# Side-chain replacements in a nanobody against a stress-response barrel protein

The target is a bacterial stress-response A/B barrel domain-containing protein.

Target sequence: MTKHYGMFQFKEGVTEEEITLCFVTMKAMVGKIPGLLNMEYGPYDSTEGLNDGYTHGFIMDFESPEAREAYLPHPIHEEVKALVVPKLERVVVFDFNI

Starting nanobody, numbered sequentially rather than by an antibody scheme: EVQLVESGGGLVQPGGSLTLSCAASGFDISKYLTAWYRQAPGKKRELVAGISKSGLVAYMDSVKGRFTISRDNAKNSVYLQMNSLRAEDTAVYYCARLSPSYYPPRYHDHWGQGTLVTVSS

The two are predicted to dock like this:
Amino acid sequence: MTKHYGMFQFKEGVTEEEITLCFVTMKAMVGKIPGLLNMEYGPYDSTEGLNDGYTHGFIMDFESPEAREAYLPHPIHEEVKALVVPKLERVVVFDFNI
Amino acid sequence: EVQLVESGGGLVQPGGSLTLSCAASGFDISKYLTAWYRQAPGKKRELVAGISKSGLVAYMDSVKGRFTISRDNAKNSVYLQMNSLRAEDTAVYYCARLSPSYYPPRYHDHWGQGTLVTVSS
């Protein structure tokens, strides 16, 4: 199983409604892109404060590294990126196998 | 002129069904993400469902399995089929067009006036 883990910092002025739409639309890719098994997301909520200014995180489960590689150029993923990426100040992604 | 007009709201009993319509004019609805939102009295507005340019549909968990969003490009319209309605679905429902381009200062959302759905016995 491959974990596709990312964190977002949204641009100033992006509303909670817009943020919700971004994540709900990302989650809708589950079951539409082969090998994308699940996605969870949420806002940063720790008092530890080690988030480096990132405000939200997500984690996706892929059945294999091959499924994750096929996801990257997938037309549905590209459409969802076009919705989400313009609203981001920064993004970092960290993928790993388990 | 860009316009969105919601219709189809009304009074319905619990367990009932309604179809809401969102008729677009002044733009091609197939080139935008369209979403339904709702606002109950005393509550903040919340997302219900969205449909992307390619037809990818997204639902909030509270309505998943009961509501269906769809689009008819020939009629330049988006629909929300609401089944198994509950009292907590009582709200004013809005459809909204989300800009495909970058956020402020040139970002413009367009919202309809809303249509009231009341679920009551």

Every structure and outcome here is a computed prediction, and none has been measured in an assay.

1. When Y102F is introduced into the starting design, predicted binding is essentially unchanged. The replacement removes a hydroxyl from a CDR3 ring, and F102 is modelled against target K11, V14, P86 and K87. The starting design cannot be placed reliably on the target, so there are no earlier contacts to compare. Y102 stays.

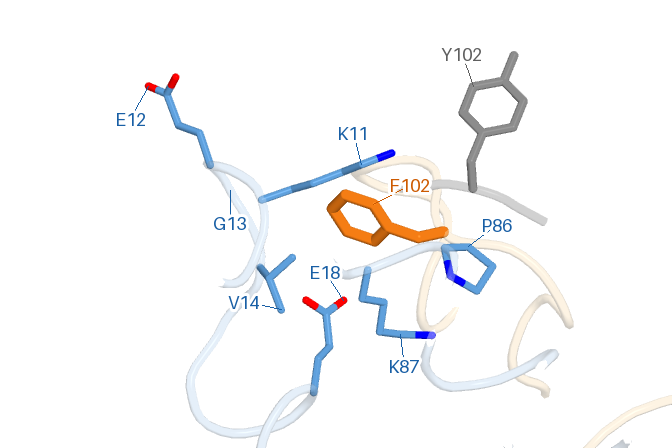
Y102F with target K11, V14, P86 and K87, showing the old side chain in gray, the new one in orange and target residues in blue. The close-ups each come from a single predicted structure, whose polar contacts are dashed; the discussion ignores those that don't recur across predictions.

2. With L33H/D109H in place, the mutant is expected to bind worse than the starting design. Histidines replace a hydrophobic side chain in CDR1 and a negatively charged one in CDR3. Neither design has a dependable pose, and this mutant alone cannot show which replacement causes the loss. Both are dropped.

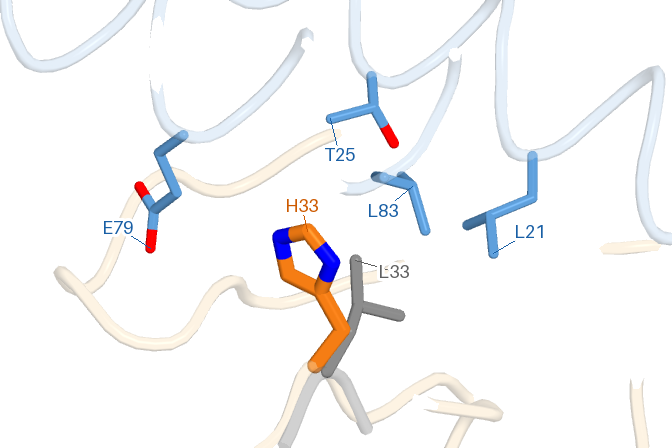
L33H with target L21, T25, E79 and L83.

3. Where L56F is made, predicted affinity slips below that of the starting design. This CDR2 position remains hydrophobic but trades a branched side chain for a larger, flat ring. Size or shape may matter here, although the poses are too uncertain to show how. L56 stays.

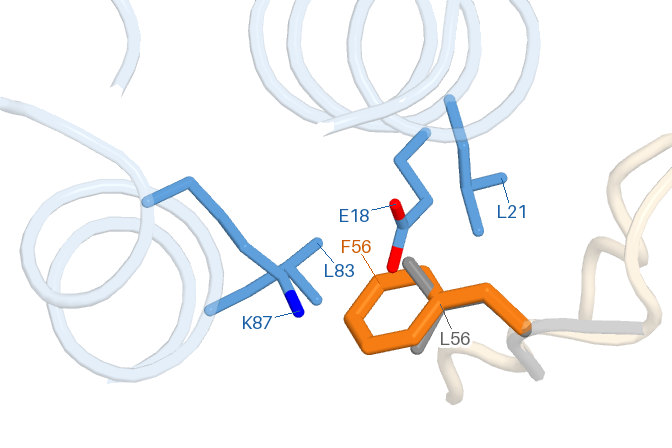
L56F, with the old binder laid onto the new pose, and target E18, L21, L83 and K87.

4. Against the starting design, L33A loses on predicted binding. Alanine strips most of the hydrophobic bulk from this CDR1 position. The result suggests that the leucine is useful, but without a reliable pose it is unclear whether it serves the interface or the nanobody's own loop. L33 stays.

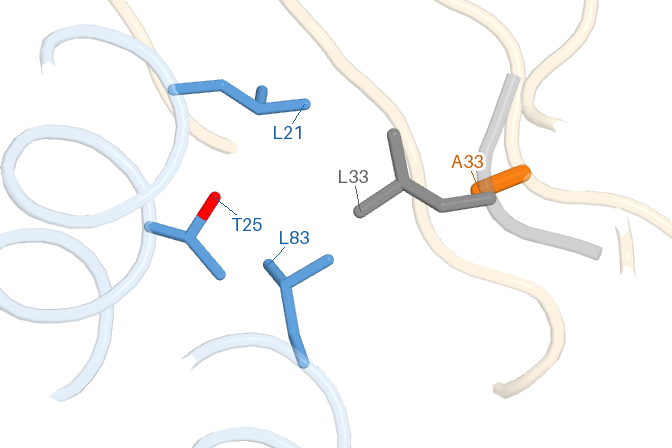
L33A with target L21, T25 and L83.

5. S52R makes computed binding weaker than in the starting design. A small hydroxyl-bearing residue in CDR2 becomes long, flexible and positively charged. The placement on the target remains uncertain, so no contact explains the loss, and the arginine is dropped.

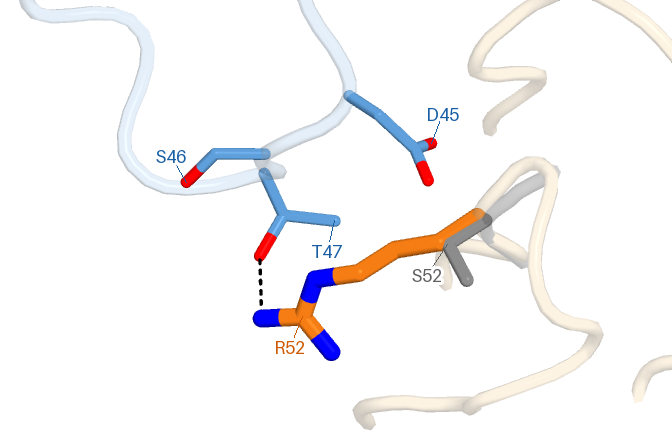
S52R, with the old binder laid onto the new pose, and target D45, S46 and T47.

6. Relative to the starting design, P100W is predicted to bind worse. The replacement removes proline's restraint on the CDR3 backbone and adds a bulky ring system. Either could be responsible, and neither design offers trustworthy contacts to decide between them. P100 stays.

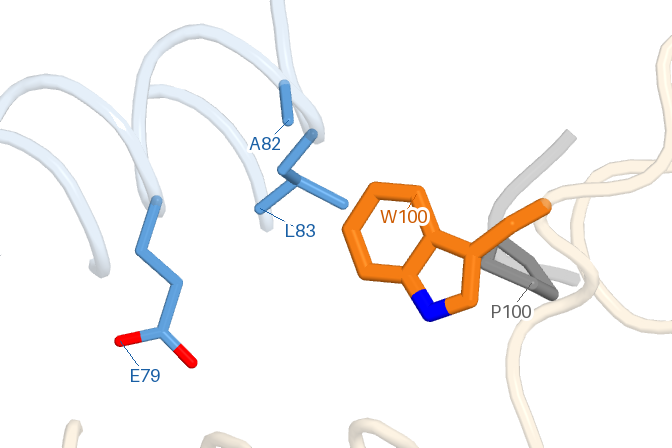
P100W with target E79, A82 and L83.

7. When S52T is introduced into the starting design, predicted binding improves. The nanobody now takes a well-defined pose, in which T52 of CDR2 hydrogen-bonds to target E79 and rests against it. Threonine keeps serine's hydroxyl and adds a methyl group, which may supply packing and help orient the hydroxyl toward the carboxylate. This mutant becomes the best design so far.

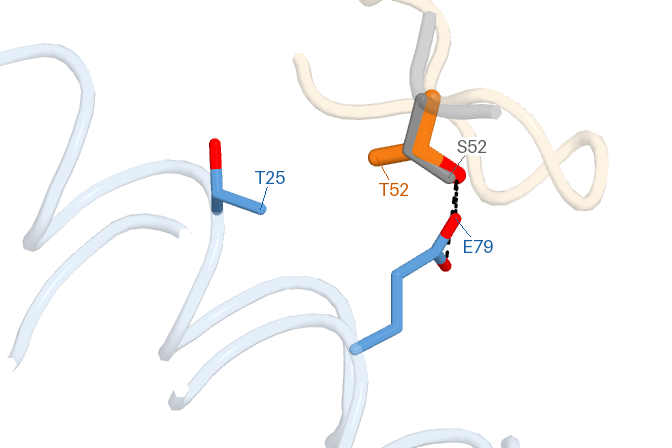
S52T with target T25 and E79.

8. With L56K in place, the mutant is expected to bind far worse than the best design so far. L56 in CDR2 lies against target A28 and K32, whereas the lysine mutant has no reliable pose. A likely reason is that lysine gives up hydrophobic packing while bringing a positive charge close to that of target K32. L56 stays.

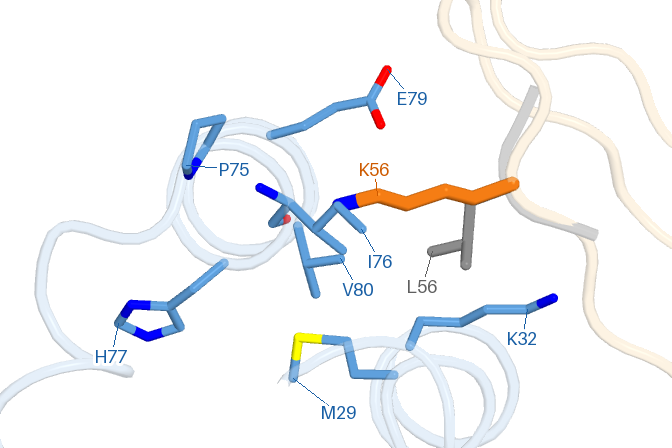
L56K, with the mutant laid onto the earlier design's pose, and target M29, K32, I76 and E79.

9. Where L56I is made, predicted affinity falls far below that of the best design so far. The leucine's contacts with target A28 and K32 again give way to an uncertain pose. Isoleucine matches leucine in size and is similarly hydrophobic, but it branches closer to the backbone. Together with the phenylalanine and lysine results, this suggests that the site depends on leucine's particular shape. L56 is retained.

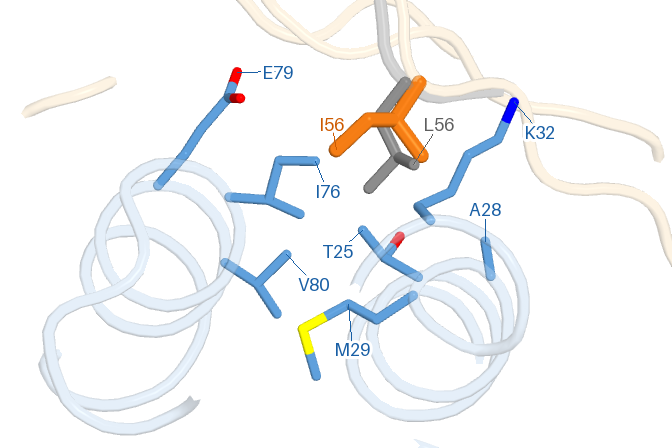
L56I with target A28, M29, K32 and I76.

10. Against the best design so far, V57L/L98Y wins on predicted binding. Position 57 in CDR2 only grazes target A28, as either valine or leucine, and position 98 in CDR3 rests on target L21 both before and after. Tyrosine offers that leucine a broader surface and adds a hydroxyl, but the contacts are unchanged and neither replacement is tested alone, so the credit belongs to the pair. Both are carried forward.

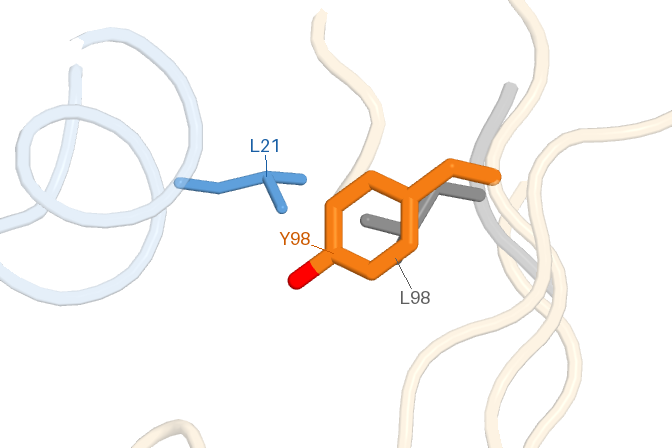
L98Y with target L21.

11. K53Y makes computed binding weaker than in the best design so far. This CDR2 residue keeps its backbone hydrogen bond to target E79, and the new ring adds packing there. Elsewhere, however, binder R45 loses its salt bridge to target E17. That loss, perhaps with the removal of a positive charge near E79, may outweigh the added contact. K53 stays.

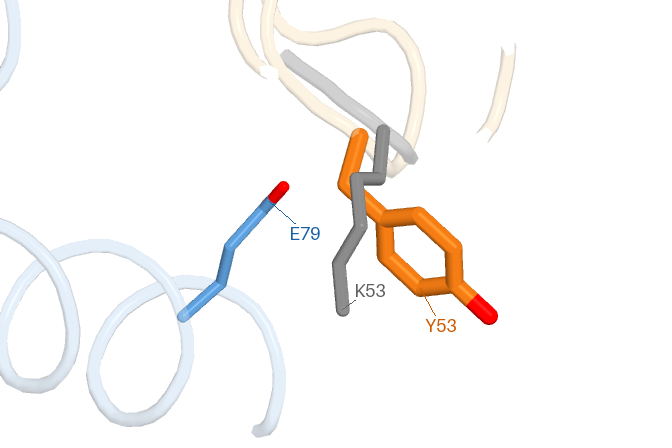
K53Y with target E79.

12. Relative to the best design so far, S54M is predicted to bind better. S54 in CDR2 hydrogen-bonds to target E79 through both backbone and side chain. Methionine keeps the backbone bond and exchanges the other for packing against target P75 and E79. Since binder T52 already offers E79 a hydroxyl, a flexible nonpolar chain that reaches the proline may be worth more here than another polar group. S54M is carried forward.

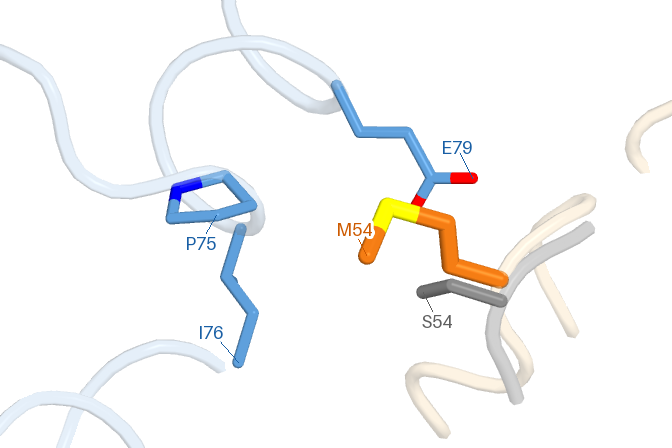
S54M with target P75, I76 and E79.

13. When T34M is introduced into the best design so far, predicted binding weakens. Neither side chain at this CDR1 position touches the target consistently, so the contacts do not explain the result. The longer methionine might disturb the nanobody's own packing. T34 stays.

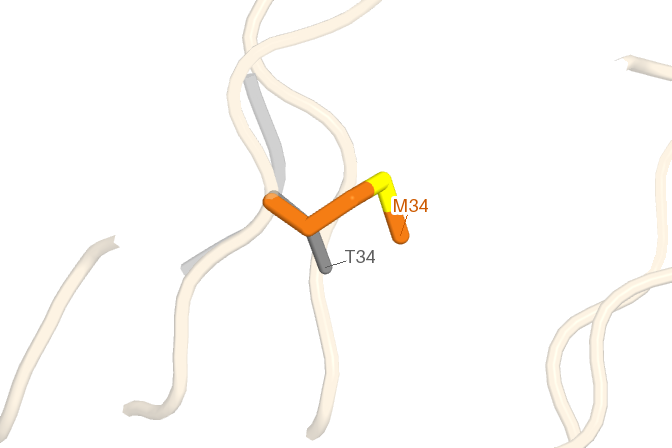
T34M, with no target residue close enough to be drawn.

14. With T52V in place, the mutant is expected to bind far worse than the best design so far. Valine has nearly the shape of threonine and still lies against target E79, but it cannot make the side-chain hydrogen bond. Its CDR2 neighbour K53 gains packing on E79, while binder R45 loses packing on target E17. So large a loss from exchanging a hydroxyl for a methyl suggests that the hydrogen bond anchors the pose. T52 stays.

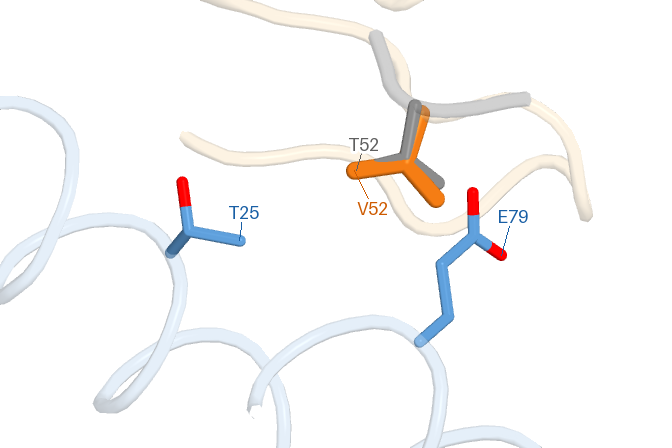
T52V with target T25 and E79.

15. Where Y103D is made, predicted affinity climbs above that of the best design so far. An aromatic CDR3 residue becomes small and acidic, yet neither makes a lasting target contact, and binder Y102 loses its packing on target P86. These contacts do not account for the gain, which may reflect a change in the loop's preferred shape. Y103D is carried forward.

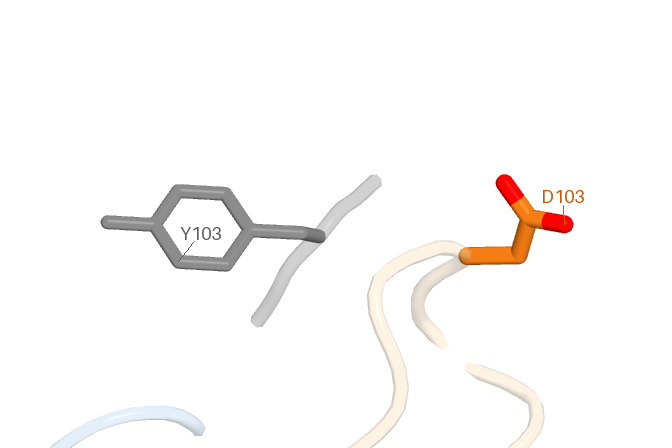
Y103D, with the old binder laid onto the new pose and no target residue close enough to be drawn.

16. Against the best design so far, Y107G wins on predicted binding. Y107 in CDR3 makes a backbone hydrogen bond to target E18 and lies against E18 and K87, whereas glycine merely brushes E18. Binder K44 also loses its salt bridge to target E16, and binder Y98 its packing on K87. In return, binder Y37 meets target E17, and binder Y102 settles onto target A82 and L83. Removing the ring and freeing the backbone may let CDR3 sit better on that nonpolar patch of helix. Y107G is carried forward.

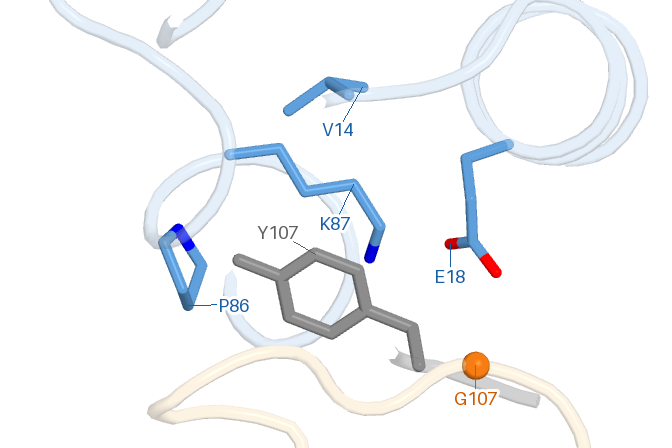
Y107G with target V14, E18, P86 and K87.

The best design overall carries S52T/S54M/V57L/L98Y/Y103D/Y107G. It is predicted to bind far better than the starting design, and its interface is modelled with confidence.

Final sequence: EVQLVESGGGLVQPGGSLTLSCAASGFDISKYLTAWYRQAPGKKRELVAGITKMGLLAYMDSVKGRFTISRDNAKNSVYLQMNSLRAEDTAVYYCARYSPSYDPPRGHDHWGQGTLVTVSS

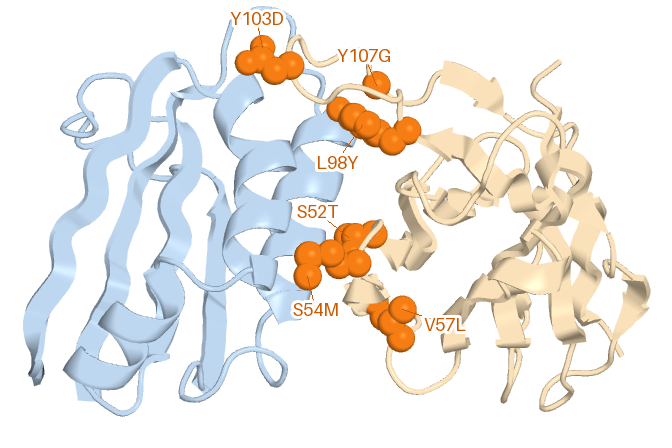
The whole final complex, with the target in pale blue, the binder in pale orange and side chains that differ from the start as orange spheres.

The predictions favor a binder that covers a largely helical face of the target, matching its hydrophobic residues and giving polar partners to nearby charges. The clearest anchor is target E79, held by the hydroxyl of binder T52 and the backbones of K53 and M54. Threonine is preferred at binder position 52, lysine over tyrosine at 53, and methionine, which reaches target P75, over serine at 54. Position 56 favors leucine, which in the final model fits among target A28, M29, K32 and I76.

In CDR3, the modelled interface uses aromatic rings at 98 and 102 and favors smaller residues at 103 and 107. Binder Y98 lies against target E18, L21 and L83 and hydrogen-bonds to E18 and K87, although its benefit is tested only together with V57L. Binder Y102 covers target A82 and L83, while binder D103 and P105 meet target P86, with P105 also reaching K87. Several untested positions complete the surface: binder L47, A58 and M60 share the target patch of T20, L21 and V24, and framework residues Y37 and R45 engage target E17 through packing and a salt bridge, respectively.

The predictions argue most strongly against removing the hydroxyl at binder position 52 or replacing L56, even with its isomer. They also disfavor alanine at 33, methionine at 34 and tryptophan at 100. Extra aromatic contact is no assurance of a gain, as positions 53 and 107 show. What the predictions favor is a preserved set of hydrogen bonds to target E79, with well-fitted nonpolar side chains along the helices.